The surface this nanobody covers is a mostly hydrophobic patch on an SCP2 domain-containing protein from Thermotogota. Helices supply methionine, phenylalanine and leucine side chains, a short strand runs alongside, and a few charged residues line the rim.

Target sequence: MTAEKIARIIKEHFDEISVGDFSGTFQIIVHGETSEAFSFIFSEGKMEFAKGKIDNPDCTIETDEATFQALLEGTKRPMAAFMTGKLKVTGNLDLALKFGQMLG

Starting nanobody: QVQLQESGGGLVQAGGSLRLSCTYSGQTSSIFPAGWFRQAPGKERETVATIVFEYNYIQYADAVKGRFTISRDNAKDTVYLEMNSLKPEDTAVYYCASVTPDYDGRFKINWGQGTQVTVSS

Predicted structure:
Amino acid sequence: MTAEKIARIIKEHFDEISVGDFSGTFQIIVHGETSEAFSFIFSEGKMEFAKGKIDNPDCTIETDEATFQALLEGTKRPMAAFMTGKLKVTGNLDLALKFGQMLG
Amino acid sequence: QVQLQESGGGLVQAGGSLRLSCTYSGQTSSIFPAGWFRQAPGKERETVATIVFEYNYIQYADAVKGRFTISRDNAKDTVYLEMNSLKPEDTAVYYCASVTPDYDGRFKINWGQGTQVTVSS
Repeated sequence: MTAEKIARIIKEHFDEISVGDFSGTFQIIVHGETSEAFSFIFSEGKMEFAKGKIDNPDCTIETDEATFQALLEGTKRPMAAFMTGKLKVTGNLDLALKFGQMLG
Repeated sequence: QVQLQESGGGLVQAGGSLRLSCTYSGQTSSIFPAGWFRQAPGKERETVATIVFEYNYIQYADAVKGRFTISRDNAKDTVYLEMNSLKPEDTAVYYCASVTPDYDGRFKINWGQGTQVTVSS
């Protein structure tokens, strides 16, 4: 899975988000043959997505490549993946829930 | 430390209704997810409904939308699944689950023992 494909999907999902004052930083880690790290930063009515790690994210979400692909394809919902142990969440659960609601 | 106990399962004819209850004991919070899951013989456990009570974030599996309703009674620490227009394909063991804090900023999923729902045609 490429950063370009992920960025395209994220842009498509976030056109519907009207929570302009939402702010928070998210580290997403996808485990496969190698681990890939991505960051998602909401600030000042803007959303920034990038490859790489960030310092002290509000929330870290870890998953495997199969689960991440299923979430992007819409065959698995974020809350279902979380409650079945396929998403490991560390940090601010409240922000993670709001982030998951935006994606699903 | 959270214990979950399901009740309300049983045998019902197609088109009928059942109400499942899940009673929590121990420390819980309205911001933590809770939900109902089911497992039919020979199949993997699947999501039925999930809820975060504080924000009224409710999701249903497509197969149950419009027929099932998840709700909570805060006074009794109980989560309900109201099942209407039941079909034979709803036959399964139904499990409730909740999320609680673990260690180091992590969270864990707590499961009940399950209650059997059988829908005859």

Numbering is sequential along each chain, with no antibody scheme applied. The patch centers on target M79, F82, M83, L93 and L97, with R77, D94 and K98 around it. Nothing here is measured: the structures are predicted, and each effect is judged from a model's score for the interface.

Each step makes substitutions in the nanobody and compares the result with the parent, the best design up to that point.

## Step 1: E54K

E54, in CDR2, has no steady contact with the target. With lysine there, the nanobody is expected to be a much stronger binder, and it becomes the parent. K54 forms a salt bridge with target D94, while the neighboring Y55 gains a hydrogen bond to target K98. The charge reversal probably turns an unfavorable approach to D94 into an attractive one.

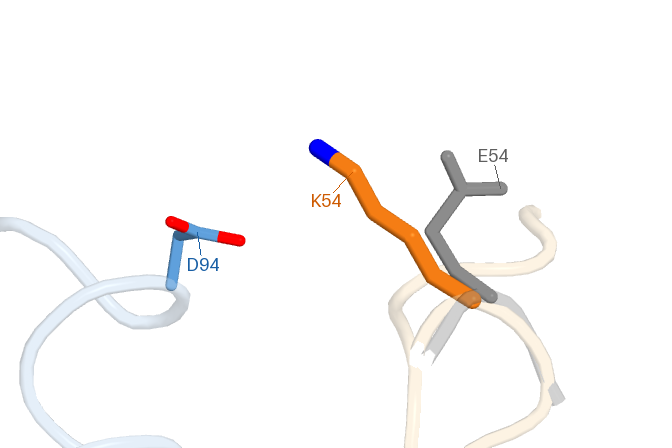
E54K beside D94, with the old side chain in gray, the new one in orange and the target in blue. Dashes in these pictures mark polar contacts in a single prediction; the discussion ignores those that don't recur across predictions.

## Step 2: A97M/V99E

In CDR3, A97 only grazes target M83, and V99 packs against F82 and M83. The pair comes out far behind in the prediction. The nanobody shifts to a different pose, with M97 on target M79 and M83, and E99 on M79 and salt-bridged to R77. A carboxylate may be too costly to bury where valine sat, though the bulkier methionine could also force the move.

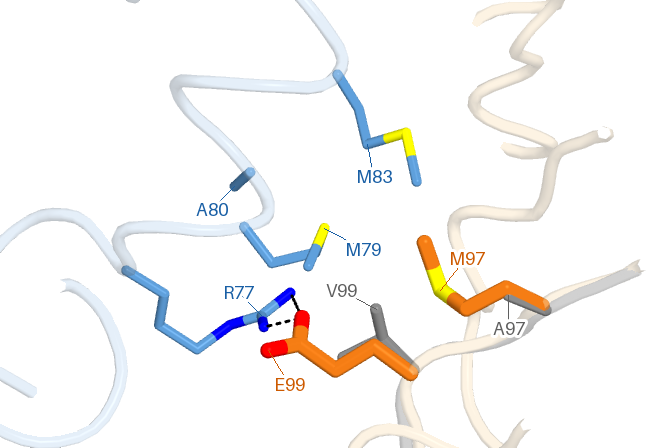
A97M/V99E with target R77, M79, A80 and M83, the old binder overlaid on the new pose.

## Step 3: G105V/R106I

G105 in CDR3 makes a backbone-to-backbone hydrogen bond with target G91. R106 rests on target T90, near the like charge of K88. Replacing both is expected to reduce affinity sharply, and the model cannot place the nanobody with confidence. Two beta-branched residues may keep the loop from lying along the target's strand, outweighing any relief from charge repulsion.

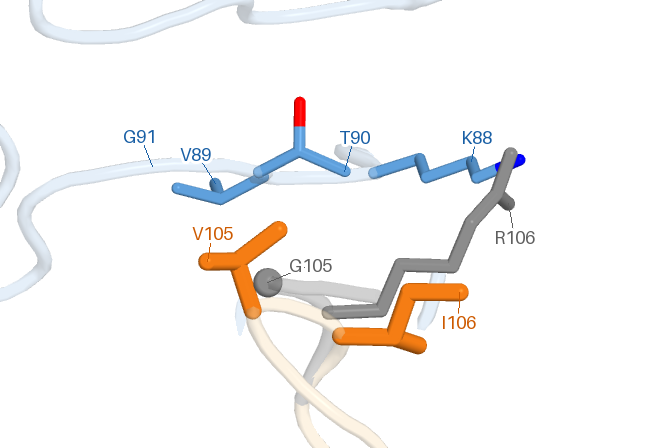
G105V/R106I beside target K88, V89, T90 and G91.

## Step 4: K54N/S98F

K54 holds the salt bridge to target D94, while the nanobody's S98 just brushes M83. This variant is inferior by the score. Neither new residue finds a steady partner, and Y55 loses both its packing and its hydrogen bond with target K98. Together with step 1, this suggests that positive charge at 54 matters, although F98 may share the blame.

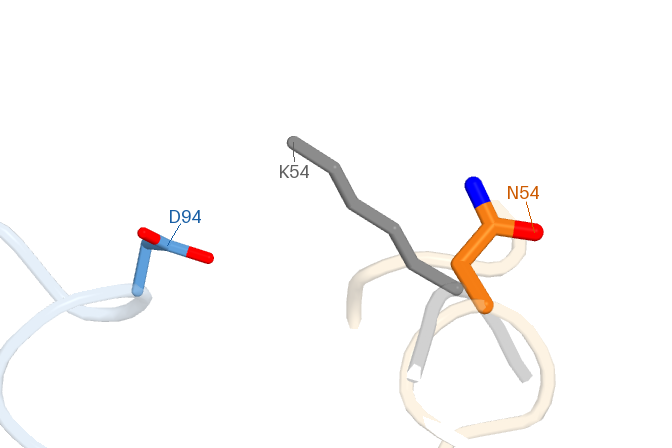
K54N next to target D94.

## Step 5: G105Y/I109F

Both positions are in CDR3, where G105 bonds to the backbone of target G91 and I109 lies against M83. The aromatic pair is expected to give a weaker binder. Y105 keeps the backbone bond, and F109 touches target F82 as well as M83, so the contacts do not explain the decline.

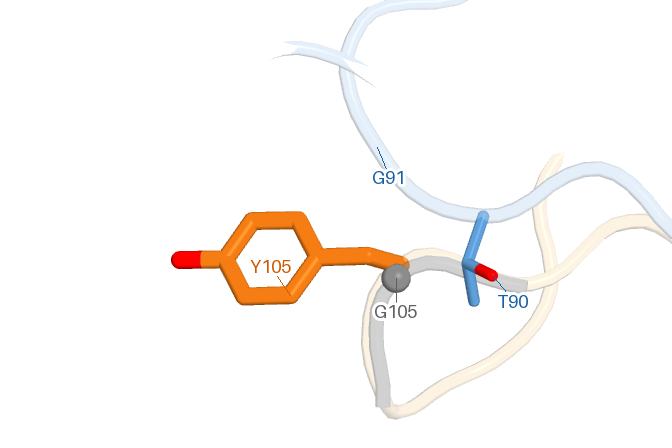
G105Y alongside target T90 and G91.

## Step 6: I31R/Y57F

I31 in CDR1 lies against target D94, and Y57 in CDR2 against Q101. These substitutions are expected to enhance affinity, and both pass into the parent. R31 adds a salt bridge to D94, and F57 spreads over target L97, K98 and Q101, although Y55 gives up its hydrogen bond to K98.

Arginine is a more natural partner for aspartate than isoleucine is, and a ring without a hydroxyl may settle more easily on leucine. Either could account for the gain.

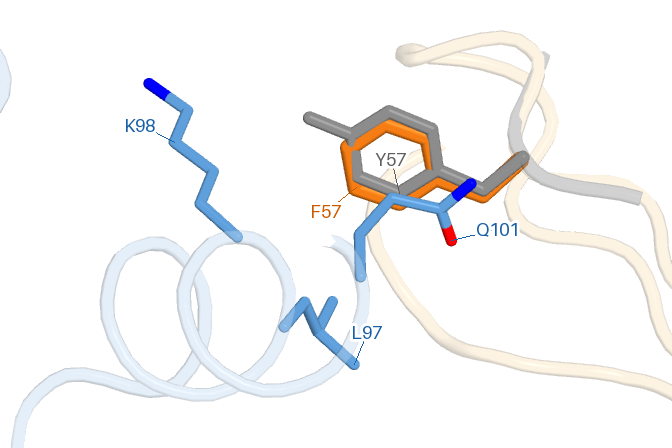
Y57F among target L97, K98 and Q101.

## Step 7: A97I

The nanobody's A97 makes only glancing contact with target M83. Isoleucine here is far inferior by the score, and no reliable pose emerges. Since methionine was also part of a large setback, this position at the base of CDR3 probably has little room to spare.

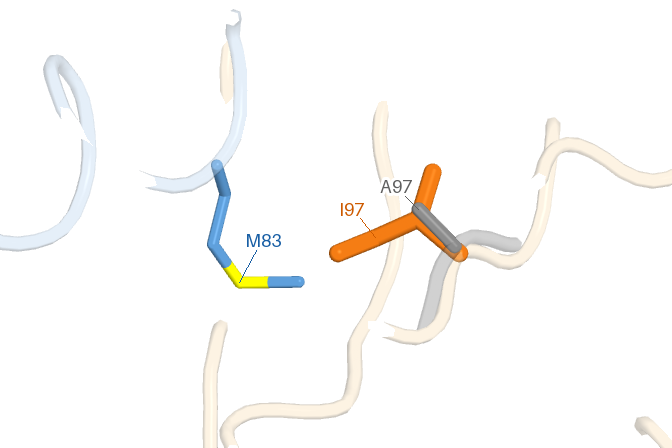
A97I near target M83, with the variant overlaid on the parent's pose.

## Step 8: P33W/V52Y

P33 in CDR1 sits in the middle of the patch, touching target M79, F82, M83 and L97. V52 in CDR2 also touches L97. The prediction puts this variant far behind, without a convincing placement on the target. Two large rings likely overfill a space that suits compact side chains.

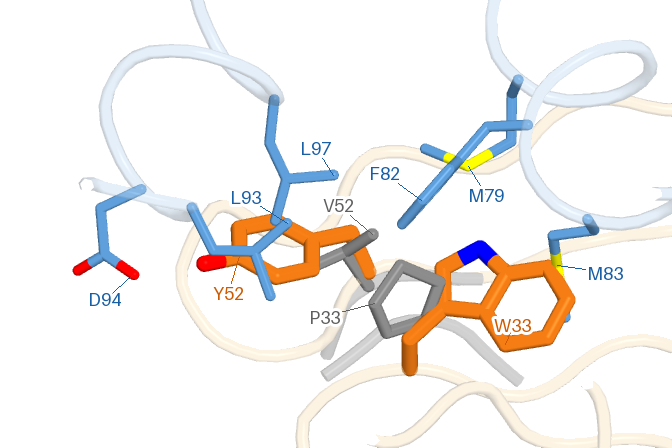
P33W/V52Y overlaid on the parent's pose, with target M79, F82, M83, L93, D94 and L97.

## Step 9: Y55Q/D104Y

Y55 hydrogen-bonds to target D94 and packs against D94 and K98, whereas D104 in CDR3 scarcely reaches T90. The result is expected to be a much weaker binder, and its pose is uncertain. Losing a well-connected tyrosine is the more obvious explanation, but an effect of Y104 on the loop cannot be excluded.

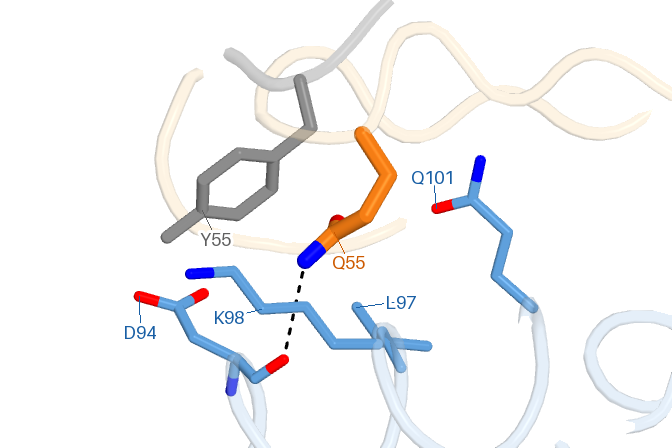
Y55Q with target D94, L97, K98 and Q101.

## Step 10: F107Y/I109T

In CDR3, F107 lies on target V89 and L93, and I109 on M83. The variant is superior by the score and takes over as parent. Y107 keeps the old packing, reaches target F82 and hydrogen-bonds to the backbone of G91. T109 stays on M83 and bonds to its backbone, while framework T47 loses touch with target A80.

Each substitution supplies a hydroxyl with little change in size, which plausibly satisfies backbone groups at the edge of the patch without crowding it.

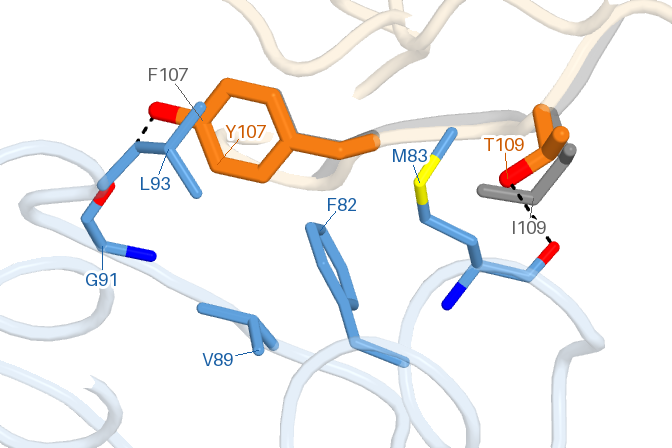
F107Y/I109T with target F82, M83, V89, G91 and L93.

## Step 11: P33V/V52E

P33 nestles among target M79, F82, M83 and L97, with V52 beside it on L97. Changing them is expected to reduce affinity. V33 no longer reaches F82, and E52 lies against M79 and L97, an awkward setting for a charge. Both R31 and Y55 lose their bonds to target D94, so a disturbance in the center appears to spread to the rim.

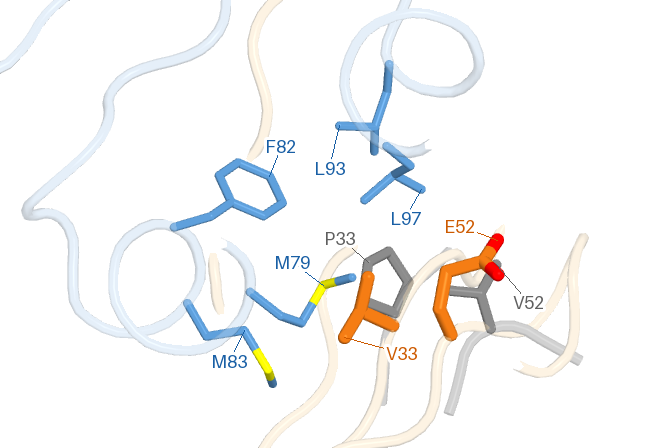
P33V/V52E against target M79, F82, M83, L93 and L97.

## Step 12: T50W

T50, at the start of CDR2, touches target M79 and M83. Tryptophan comes out behind in the prediction. It keeps contact with M79 but not M83, and the salt bridge from K54 to target D94 disappears. The large ring may nudge CDR2 out of position.

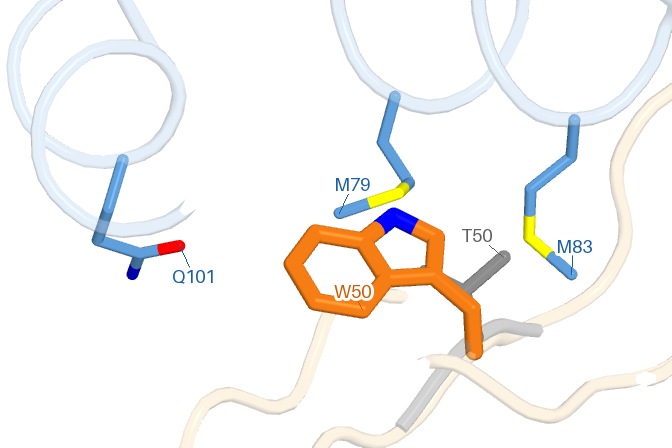
T50W with target M79, M83 and Q101.

## Step 13: G35M/T109W

G35 in CDR1 is just within reach of target M83, while T109 packs against that residue and bonds to its backbone. By the score the pair is far inferior, and the model settles on no dependable pose. Both substitutions add bulk around the same methionine, and one removes the bonding hydroxyl, so crowding is a likely contributor.

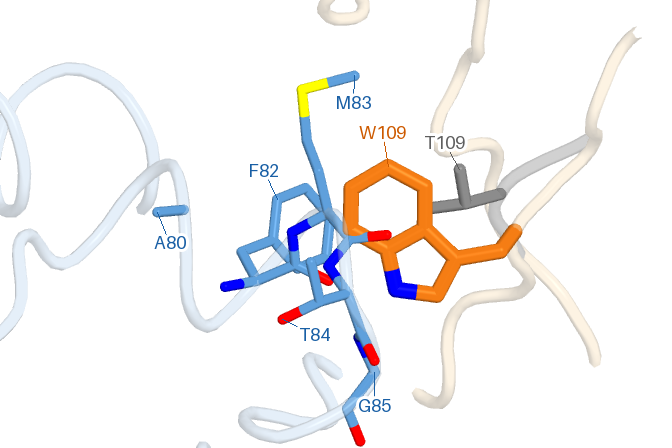
T109W overlaid on the parent's pose, near target A80, F82, M83, T84 and G85.

## Step 14: T50L/Y107K

T50 contacts target M79 and M83. Y107 covers F82, V89 and L93 and bonds to the backbone of G91. A large drop in affinity is expected from this pair.

L50 adds contact with target A80, and K107 keeps a bond to G91 but leaves V89. The G105 backbone bond and the K54 salt bridge both go, and R106 moves near the like charge of target K88. Lysine is probably a poor stand-in for a ring here, though the K54 bridge also vanished when position 50 alone was enlarged.

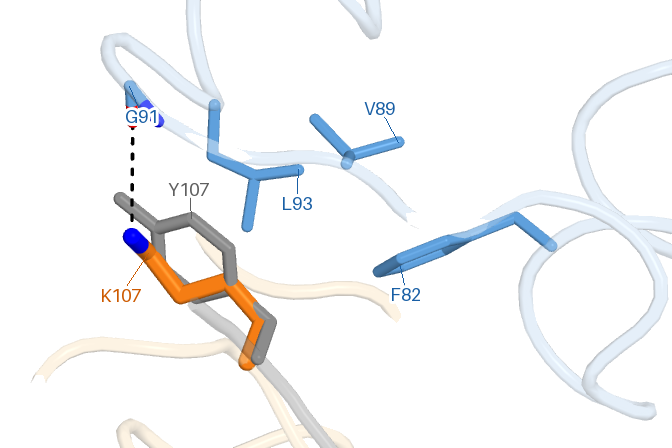
Y107K with target F82, V89, G91 and L93.

## Step 15: Y55L/Y107I

These tyrosines work on different parts of the target, Y55 at D94 and K98, and Y107 at F82, V89, G91 and L93. The aliphatic version falls far behind in the prediction, with no trustworthy pose. Hydrophobicity alone seems unable to replace the flat rings and their hydrogen bonds, though it is unclear which loss matters more.

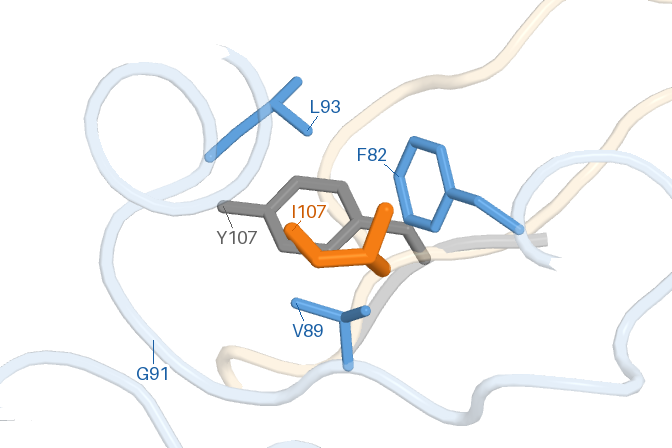
Y107I beside target F82, V89, G91 and L93.

## Step 16: V52Y/Y55T

V52 touches target L97, and Y55 engages D94 and K98. Moving the tyrosine along CDR2 in this way is expected to yield a weaker binder. Y52 picks up a hydrogen bond to D94 and packs against M79, D94 and L97, but T55 has no steady partner. R31 loses its salt bridge, and P33 slips from target M83 and L97 toward L93. The new ring seems to earn its contacts at its neighbors' expense.

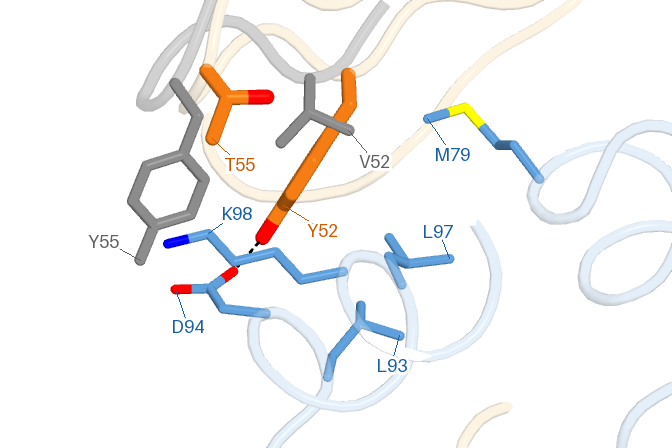
V52Y/Y55T with target M79, L93, D94, L97 and K98.

## Step 17: A34V/Y107F

A34 in CDR1 lightly touches target M83, and Y107 combines ring packing with its bond to target G91. The two come out about level with the parent in the prediction, so the parent stays. V34 remains marginal, and F107 lies on target F82, V89 and L93 without the hydrogen bond. Unless V34 hides a loss, the ring matters more than the hydroxyl, which hints that T109 contributed to the gain in step 10.

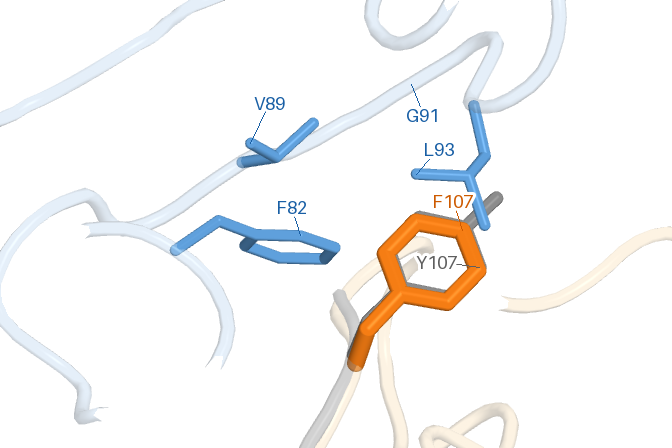
Y107F among target F82, V89, G91 and L93.

## Step 18: P33F

P33 contacts target M79, F82, M83 and L97. Phenylalanine on its own is expected to reduce affinity greatly. The ring touches M79, L93 and L97 but misses F82 and M83. Meanwhile the nanobody's F32 loses target L93 and its F57 loses L97, suggesting that the larger side chain displaces them.

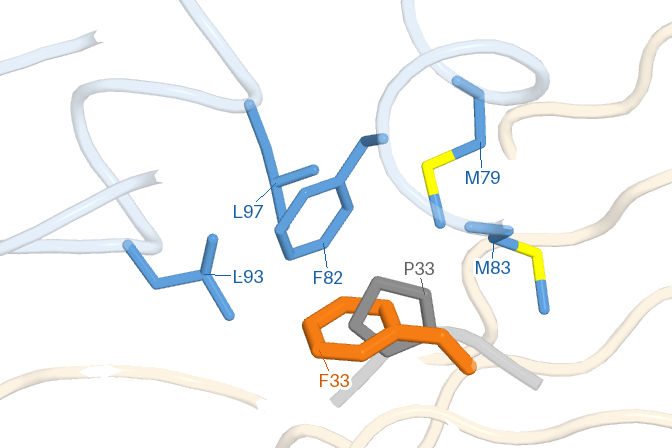
P33F with target M79, F82, M83, L93 and L97.

## Step 19: P33L

Here leucine replaces the same proline amid target M79, F82, M83 and L97. It is inferior by the score. L33 keeps all of those partners, and Y107 gains a bond to the backbone of target L93. However, R31 loses its salt bridge, T50 leaves M83 and F57 leaves L97. Every replacement tried at 33 trails its parent, so proline's compact shape or its restraint of CDR1 may be what keeps the surrounding contacts aligned.

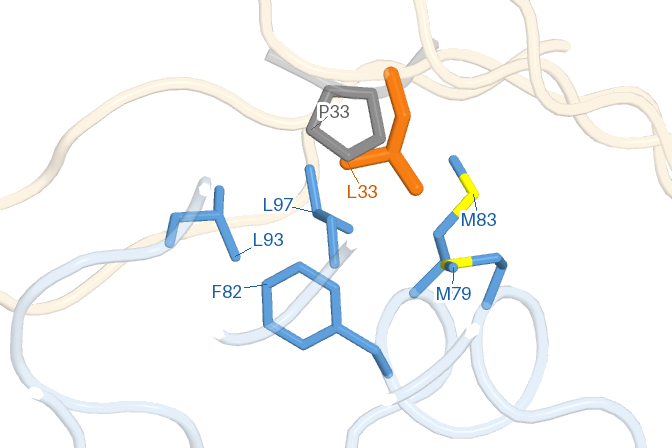
P33L within target M79, F82, M83, L93 and L97.

## What the target asks of a binder

The best design overall comes from step 10 and carries I31R/E54K/Y57F/F107Y/I109T. Its modelled interface is confident, and it is expected to be a much stronger binder than the starting nanobody.

Final sequence: QVQLQESGGGLVQAGGSLRLSCTYSGQTSSRFPAGWFRQAPGKERETVATIVFKYNFIQYADAVKGRFTISRDNAKDTVYLEMNSLKPEDTAVYYCASVTPDYDGRYKTNWGQGTQVTVSS

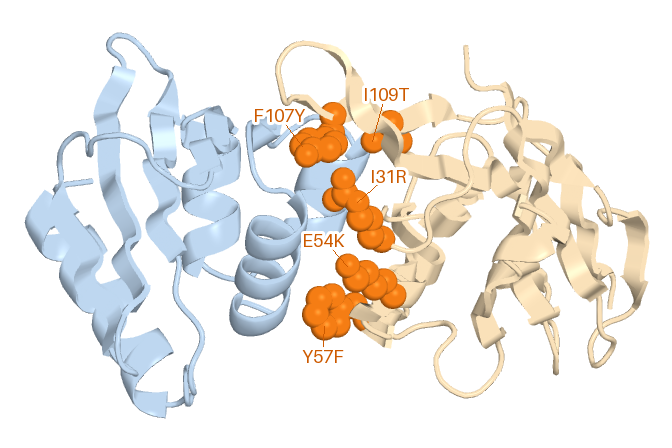
The final complex, with the target in pale blue, the nanobody in pale orange and the substituted side chains as orange spheres.

The predictions favor compact, uncharged side chains over target M79, F82, M83 and L97: proline at nanobody position 33, threonine at 50, and valine at 52 and 99. Around target D94 they favor positive charge, most clearly K54, joined by R31 and the hydrogen-bonding Y55. Aromatic rings suit the flanks, with F57 over target L97, K98 and Q101, and tyrosine or phenylalanine at 107 over F82, V89 and L93. The best design also bonds to the target's backbone, through G105 at G91 and T109 at M83.

The predictions argue against extra bulk at nanobody positions 33, 50 and 97. With less certainty, since these changes came in pairs, they also disfavor acids at 52 or 99, large rings at 109, replacing G105, and giving up the aromatic rings at 55 or 107. The modelled gains come from matching charge and fine-tuning hydroxyls around a hydrophobic center that keeps its original side chains.